How does a binder get a grip on a surface where greasy side chains, exposed backbone and polar groups lie side by side? Burying the hydrocarbon can pay, but any polar group buried along with it gives up water and needs a new partner. That was the problem posed by our target, a nuclear transport factor 2 family protein from Mesorhizobium, at a site built from helices, strands and loops.

The target's sequence: MEAQVRKLFERYEQQLAGDADMDEVASAYACAFIAASPAGVMVGKNDDQLRQVMEQGYAHYRAIGMKEMRIRAVRVSPIDEHHCVAHVAWTSSYARKDRPDVTIDFDVHYLVQKLGGEPKIFGWVSGDEQEVLRKHGVV

The starting binder, a nanobody: QVQLVESGGGLVQAGGSLRLSCAASGSISRIFYSGWYRQAPGKQRELVAAITSDDIIVYADSVKGRFTLSRDNAKNTVYLQMNSLKPEDTAVYYCNVYNFWYYWGQGTQVTVSS

Folding the sequences together gives this model.
Amino acid sequence: MEAQVRKLFERYEQQLAGDADMDEVASAYACAFIAASPAGVMVGKNDDQLRQVMEQGYAHYRAIGMKEMRIRAVRVSPIDEHHCVAHVAWTSSYARKDRPDVTIDFDVHYLVQKLGGEPKIFGWVSGDEQEVLRKHGVV
Amino acid sequence: QVQLVESGGGLVQAGGSLRLSCAASGSISRIFYSGWYRQAPGKQRELVAAITSDDIIVYADSVKGRFTLSRDNAKNTVYLQMNSLKPEDTAVYYCNVYNFWYYWGQGTQVTVSS
Repeated sequence: MEAQVRKLFERYEQQLAGDADMDEVASAYACAFIAASPAGVMVGKNDDQLRQVMEQGYAHYRAIGMKEMRIRAVRVSPIDEHHCVAHVAWTSSYARKDRPDVTIDFDVHYLVQKLGGEPKIFGWVSGDEQEVLRKHGVV
Repeated sequence: QVQLVESGGGLVQAGGSLRLSCAASGSISRIFYSGWYRQAPGKQRELVAAITSDDIIVYADSVKGRFTLSRDNAKNTVYLQMNSLKPEDTAVYYCNVYNFWYYWGQGTQVTVSS
């Protein structure tokens, strides 16, 4: 399982490297998911509306200067033979007008299931990356 | 590109009232929550009030009983009624929308004089 989970996030990283295909990004997710952050808890379905949400948000963040997202590290904590937590350390980079680029580090902890096919994300917990973006004047 | 547009800020005497409004300039799908944050000079941006898609409302302890958050779904607008204003409420107030991505308004200044 761990090797396939690492490949999942490698493909996900490739999609977020500035030339995203939202159908490919959405393919990393299960049919339903739960997400949590300091902003609260969200429940979602992997449907056509999710693609609209992802496309609109990606376009917005590109417009405010987002260049790419890269993984620094992946740590896999097994739960059972079909489930794990993938602790992913991300770095995003932002272009700023008339200033050097800034990089922002943040962690996301993903719930991953693999039954008989490809592993899928069915939930995650993210941190306070919005405060870091604010401190650097991105948002 | 979607913009959040705040209105209703300004200068008011202590004990007074203001009503903030936030509307999106375009459509944002599957909004999980909408709300208000504020930031005073030299302080961190803090949650003031938020409303979920299920109409669950949370308030910061410092504003409970004085501020009321409401939503007009027909207008896709979120309001913050601020009563019994105190000088410590002086801050820039930011509209926020969350749906997998964070969207922020430019902010509106609220200044409460003694």

Residues are numbered sequentially along each chain, without an antibody numbering scheme. Computation alone supplied the structures and decided whether a mutation strengthened, weakened or maintained binding; nothing was measured.

At the outset, the nanobody's CDR3 loop laid a row of aromatic residues, Phe100 through Tyr103, against the target's strands and the helix running from Val53 to Tyr61. CDR1 reached the target around Ala39 and Met42, and its Arg30 formed a salt bridge with the target's Asp47. Each trial was built on the running best and compared with it.

The first trial combined Ser29Gly in CDR1, Thr52Asn in CDR2 and Tyr102Trp in CDR3. Ser29 had grazed the target's Gln49, Val53 and Gln56, Thr52 had no lasting contact, and Tyr102 lay against Gln130 while its backbone hydrogen-bonded to Tyr61. Computed binding went up, and all three mutations were carried forward. Trp102 kept the tyrosine's contacts and also reached the target's Ala39, whereas Gly29 and Asn52 made only glancing contact. The pose shifted, giving the binder's Ser53 a hydrogen bond to the backbone of the target's Val41 and costing Arg30 its salt bridge. The larger ring may have helped, but the credit cannot be divided among the three.

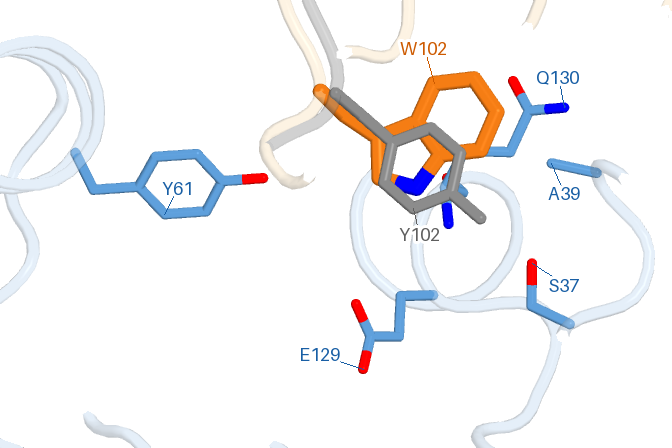
Tyr102Trp near the target's Ala39, Tyr61, Glu129 and Gln130, with the old side chain in gray, the new one in orange and the target's residues in blue. Here and below, any dashes link polar atoms that lie close in one sampled model; a bond that most other predictions lack is treated as absent in the text.

Next came Ser27Thr, at a CDR1 serine that only brushed the target's Gln52 and Gln56. Computed binding held about level, so the serine stayed. Thr27 made a backbone hydrogen bond to Gln56, but a bond at the edge of an interface may do little more than replace one to water.

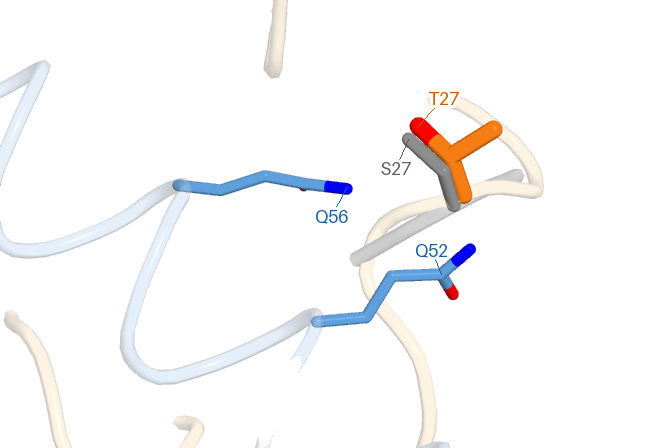
Ser27Thr beside the target's Gln52 and Gln56.

Trp101Arg took us into the middle of CDR3. The tryptophan had rested against the target's Val53, Met54, Gly57, Tyr58 and Tyr61, and hydrogen-bonded to the backbone of Val53. The variant scored far below the running best, and no reliable pose emerged. Glycine, having no side chain, leaves room on a helix for a flat ring, and a flexible, charged arginine was probably a poor fit for that largely nonpolar hollow.

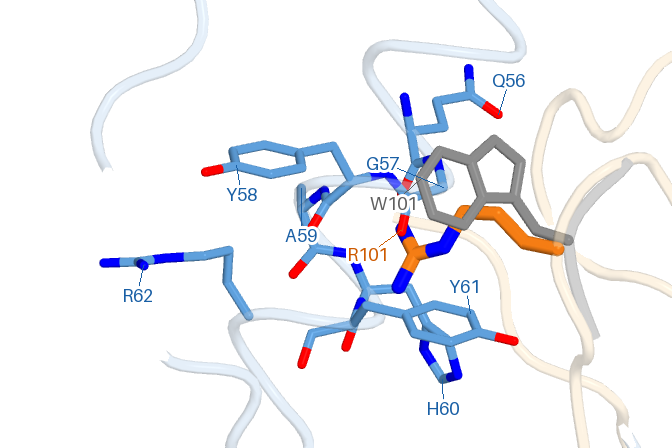
Trp101Arg, laid onto the earlier design's pose, with the target's helix from Gln56 to Arg62.

In CDR1, Phe32Leu replaced a ring that sat against the target's Met42. Computed binding went down. Leucine still reached Met42, so the contacts alone do not explain the drop, though a methionine often settles especially well against an aromatic face.

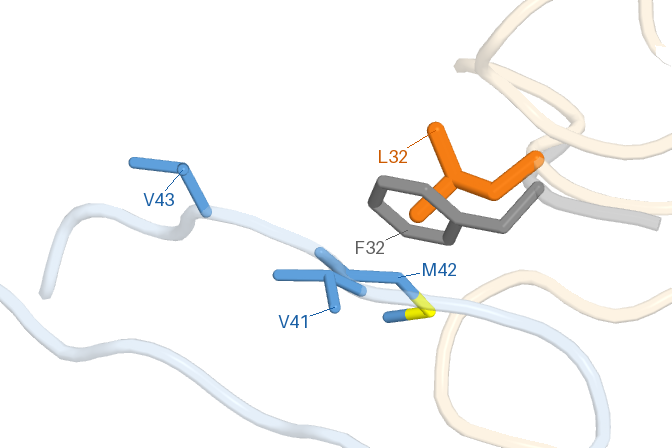
Phe32Leu next to the target's Val41, Met42 and Val43.

Tyr98Trp, Phe100Ile and Trp101Ile were then tried together in CDR3. Tyr98 had leaned on the target's Met42, Phe100 had nestled among its Phe33, Met42 and Trp124, and Trp101 occupied the hollow on the helix. Computed binding fell a long way, and the model could not place the binder with confidence. All the new residues were hydrophobic, which suggests that greasiness without the right shape was insufficient, although no single mutation can be blamed.

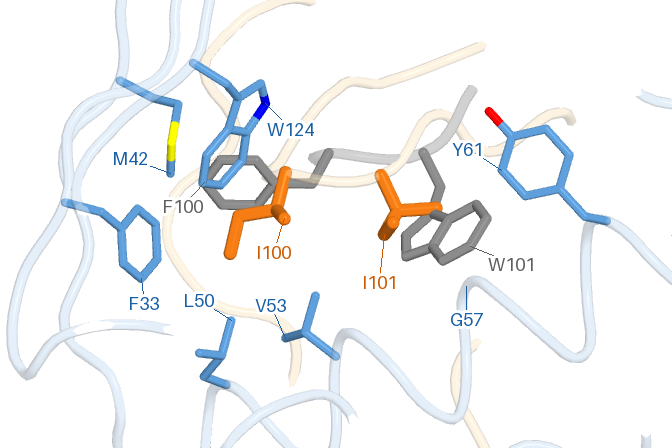
Phe100Ile and Trp101Ile among target residues including Phe33, Met42, Val53, Tyr61 and Trp124.

Another trial joined Ser27Gln, Trp101Gln and Tyr103Thr. Ser27 was at the fringe and Trp101 on the helix, while Tyr103 lay against the target's His60 and hydrogen-bonded to the backbone of Gly57. This design scored far below the running best and had no trustworthy pose. Exchanging both helix-facing rings for smaller polar groups was the likeliest cause.

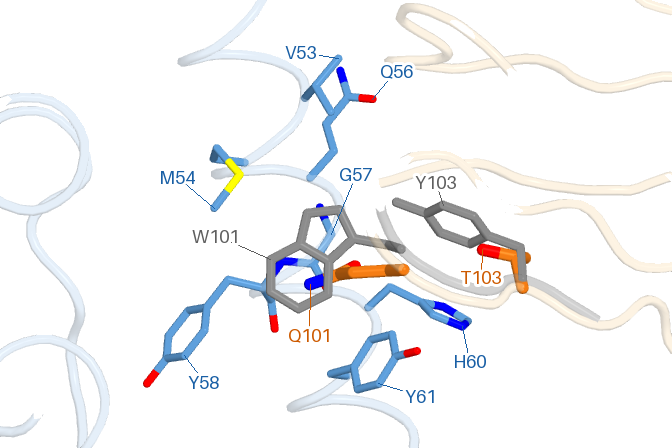
Trp101Gln and Tyr103Thr, laid onto the earlier design's pose, with the target's Val53, Gly57, His60 and Tyr61.

Arg30Lys altered a CDR1 residue that by now only skimmed the target's Val43. Computed binding was essentially unchanged, and arginine was retained. The lysine found no stable partner; with the salt bridge already gone, there was presumably little to lose.

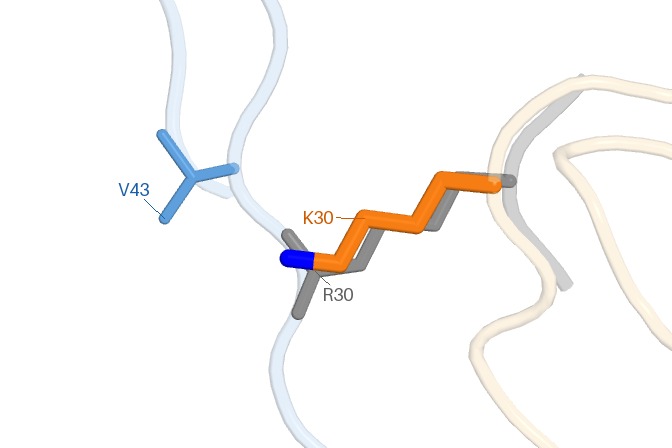
Arg30Lys near the target's Val43.

Then came Tyr33Lys, Asn52Ala and Ser53Leu, spanning CDR1 and CDR2. The binder's Tyr33 had covered the target's Ala39, Asn52 just reached that same alanine, and Ser53 hydrogen-bonded to the backbone of Val41. The combination scored below the running best. Lys33 still met Ala39, but neither Ala52 nor Leu53 held on to the target. Leucine has no hydroxyl to offer an exposed backbone, so the lost hydrogen bond may have contributed, as may the lost ring.

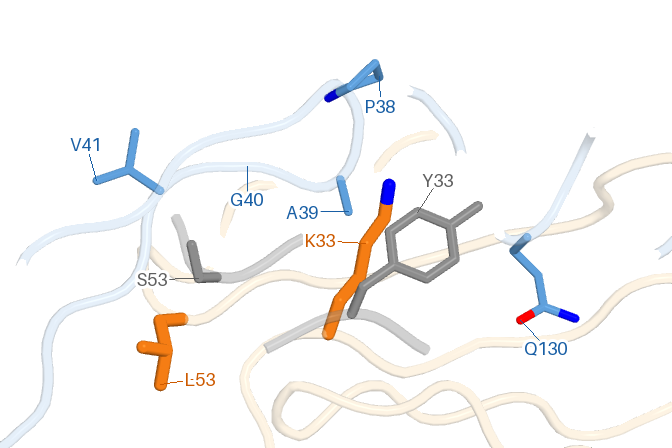
Tyr33Lys and Ser53Leu with the target's Pro38 through Val41 and Gln130.

Back in CDR3, Asn99Ser, Phe100Gly and Trp101Asn were made at once. Asn99 had lightly touched the target's Val53, Phe100 had engaged the cluster around Trp124, and Trp101 the helix. Down went the computed binding. The nanobody took up a different pose, in which the new residues merely grazed the target's Met42 through Gly44 and Gln49. Such small side chains probably could not fill the spaces left by the rings.

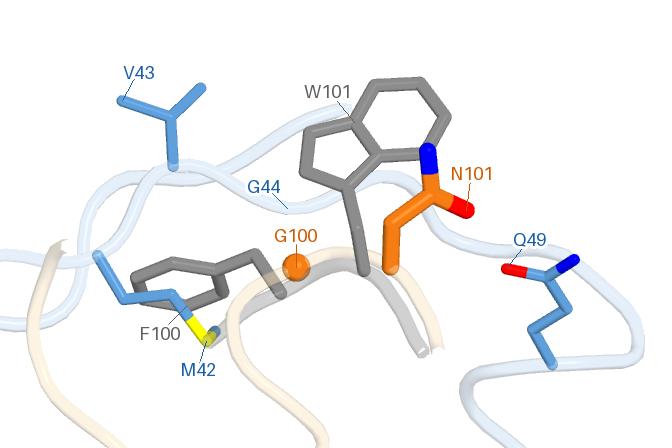
Phe100Gly and Trp101Asn, with the old binder laid onto the new pose, near the target's Met42, Val43, Gly44 and Gln49.

Tyr33Trp enlarged the CDR1 ring lying over the target's Ala39. It scored below the running best. Trp33 reached Gly40 as well as Ala39, and the pose shifted: the binder's Gln39 gained a hydrogen bond to the target's Arg134 and Asn99 settled against Val53, but the binder's Ser53 lost its bond to Val41. Perhaps the extra bulk nudged the binder out of a better fit. More contacts did not mean a better prediction.

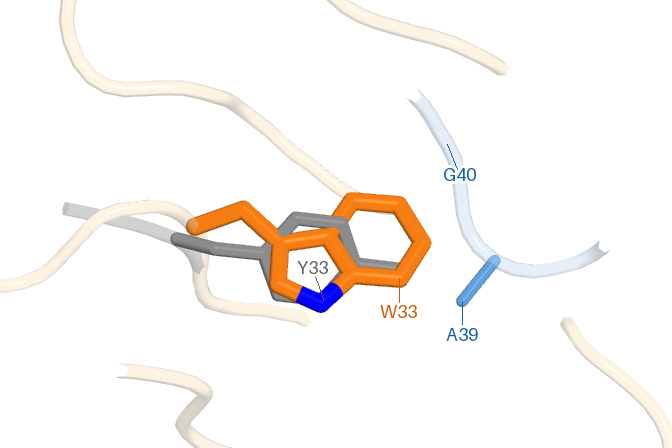
Tyr33Trp, with the old binder laid onto the new pose, beside the target's Ala39 and Gly40.

With Tyr103Asp, the change fell solely on the CDR3 tyrosine that touched the target's His60 and the backbone of Gly57. Computed binding dropped steeply, leaving no dependable pose. Aspartate is short and costly to strip of water, and it likely could neither cover the histidine nor reach the backbone as tyrosine had.

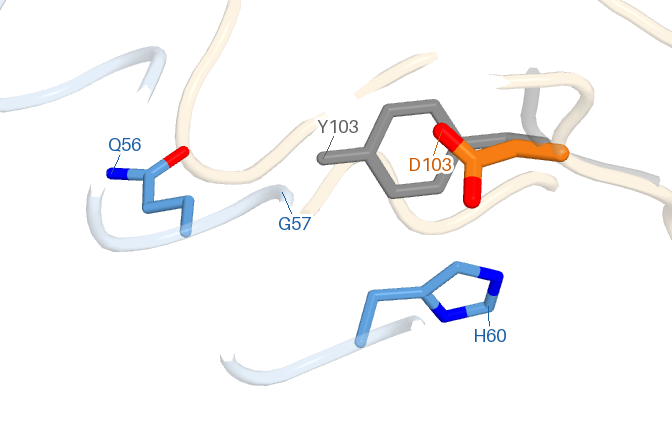
Tyr103Asp, laid onto the earlier design's pose, with the target's Gln56, Gly57 and His60.

Trp101Phe returned to the ring in the helix's hollow, with its hydrogen bond to the backbone of the target's Val53. Computed binding went up, and this variant became the running best. Phe101 gave up the hydrogen bond yet touched the same residues, Val53, Met54, Gly57, Tyr58 and Tyr61, while the neighboring Trp102 gained a backbone hydrogen bond to the target's His60. What the hollow seemed to need was a flat aromatic face, and the smaller ring may have let the loop sit more snugly.

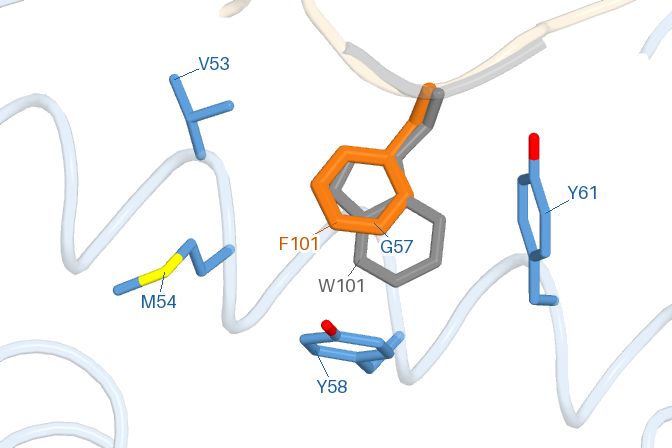
Trp101Phe against the target's Val53, Met54, Gly57, Tyr58 and Tyr61.

Gly29Lys, Phe32Glu and Tyr33Lys put charges into CDR1. Gly29 had been just within reach of the target's Gln49, Phe32 was on Met42, and Tyr33 on Ala39. The result scored far below the running best. In a different pose, Lys33 formed a salt bridge with the target's Asp128, while Lys29 and Glu32 had no persistent contacts. An ion pair apparently could not make up for the nonpolar packing that had been lost.

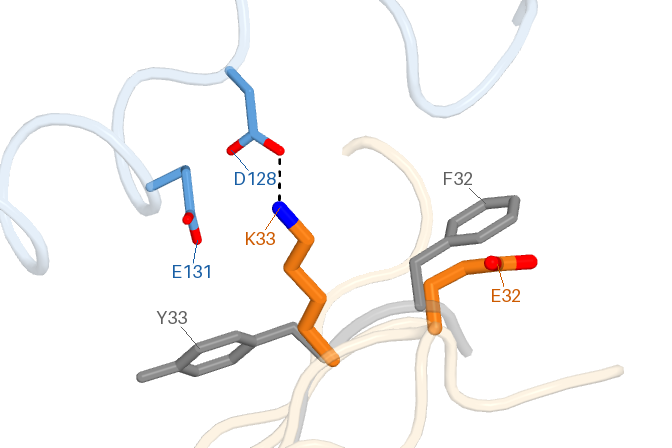
Phe32Glu and Tyr33Lys, with the old binder laid onto the new pose, and the target's Asp128 and Glu131.

Phe32Met offered the target's Met42 a flexible partner in place of the ring. Computed binding declined. Met32 kept the contact, but the binder's Tyr98 lost its own hold on Met42. Taken with the leucine result, this suggested that the rigid ring both suited the methionine and helped organize the packing nearby.

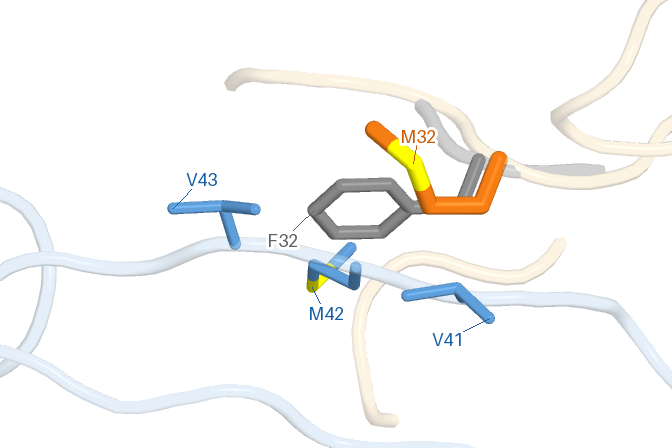
Phe32Met alongside the target's Val41, Met42 and Val43.

Val58Lys changed a CDR2 residue that had no regular contact with the target. The variant scored above the running best and was kept. Lysine made no stable contact either, although elsewhere the binder's Tyr37 came to rest against the target's Gln130. The effect may have been indirect, and the contacts do not really account for it.

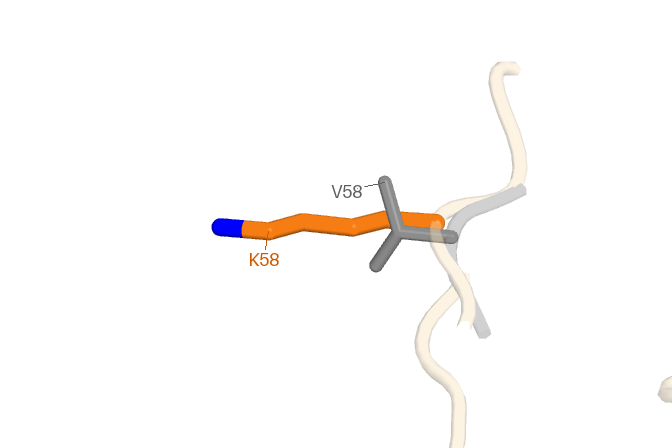
Val58Lys, with no target residue close enough to be drawn.

That design was the best overall, carrying Ser29Gly, Thr52Asn, Val58Lys, Trp101Phe and Tyr102Trp. Its computed binding stood far above that of the start, and its interface was predicted with confidence.

The final sequence: QVQLVESGGGLVQAGGSLRLSCAASGSIGRIFYSGWYRQAPGKQRELVAAINSDDIIKYADSVKGRFTLSRDNAKNTVYLQMNSLKPEDTAVYYCNVYNFFWYWGQGTQVTVSS

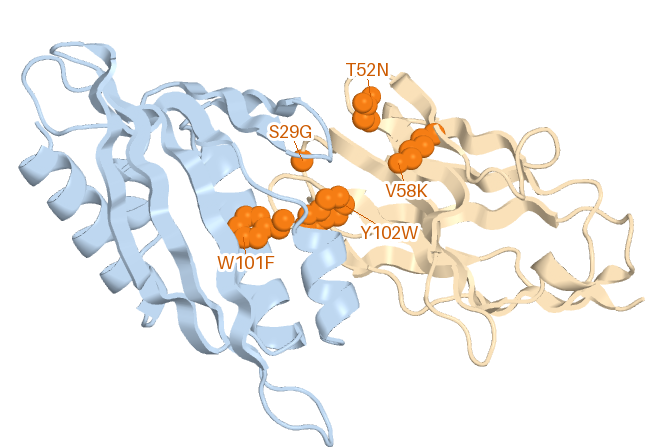
The whole final complex, with the target in pale blue, the binder in pale orange and the side chains that differ from the start as orange spheres.

So what did this target want? The predictions favored a row of aromatic rings in CDR3. Phenylalanine at binder position 101 suited the hollow around the target's Gly57 better than tryptophan, and Tyr103 covered His60 while bonding to the helix backbone. Phe100 met the target's Phe33, Met42 and Trp124, and Trp102 reached Ala39, Glu129 and Gln130, though neither position was tested alone.

Outside CDR3, the predictions favored phenylalanine at binder position 32 against the target's Met42, tyrosine at 33 over Ala39, and probably a small hydrogen-bonding side chain at 53, facing the backbone of Val41. Lysine was preferred to valine at 58 for unclear reasons, and positions 27 and 30 tolerated conservative swaps. The things to avoid, by these predictions, were charged or small polar residues in place of the interface rings, aliphatic stand-ins for those rings, and extra bulk at position 33.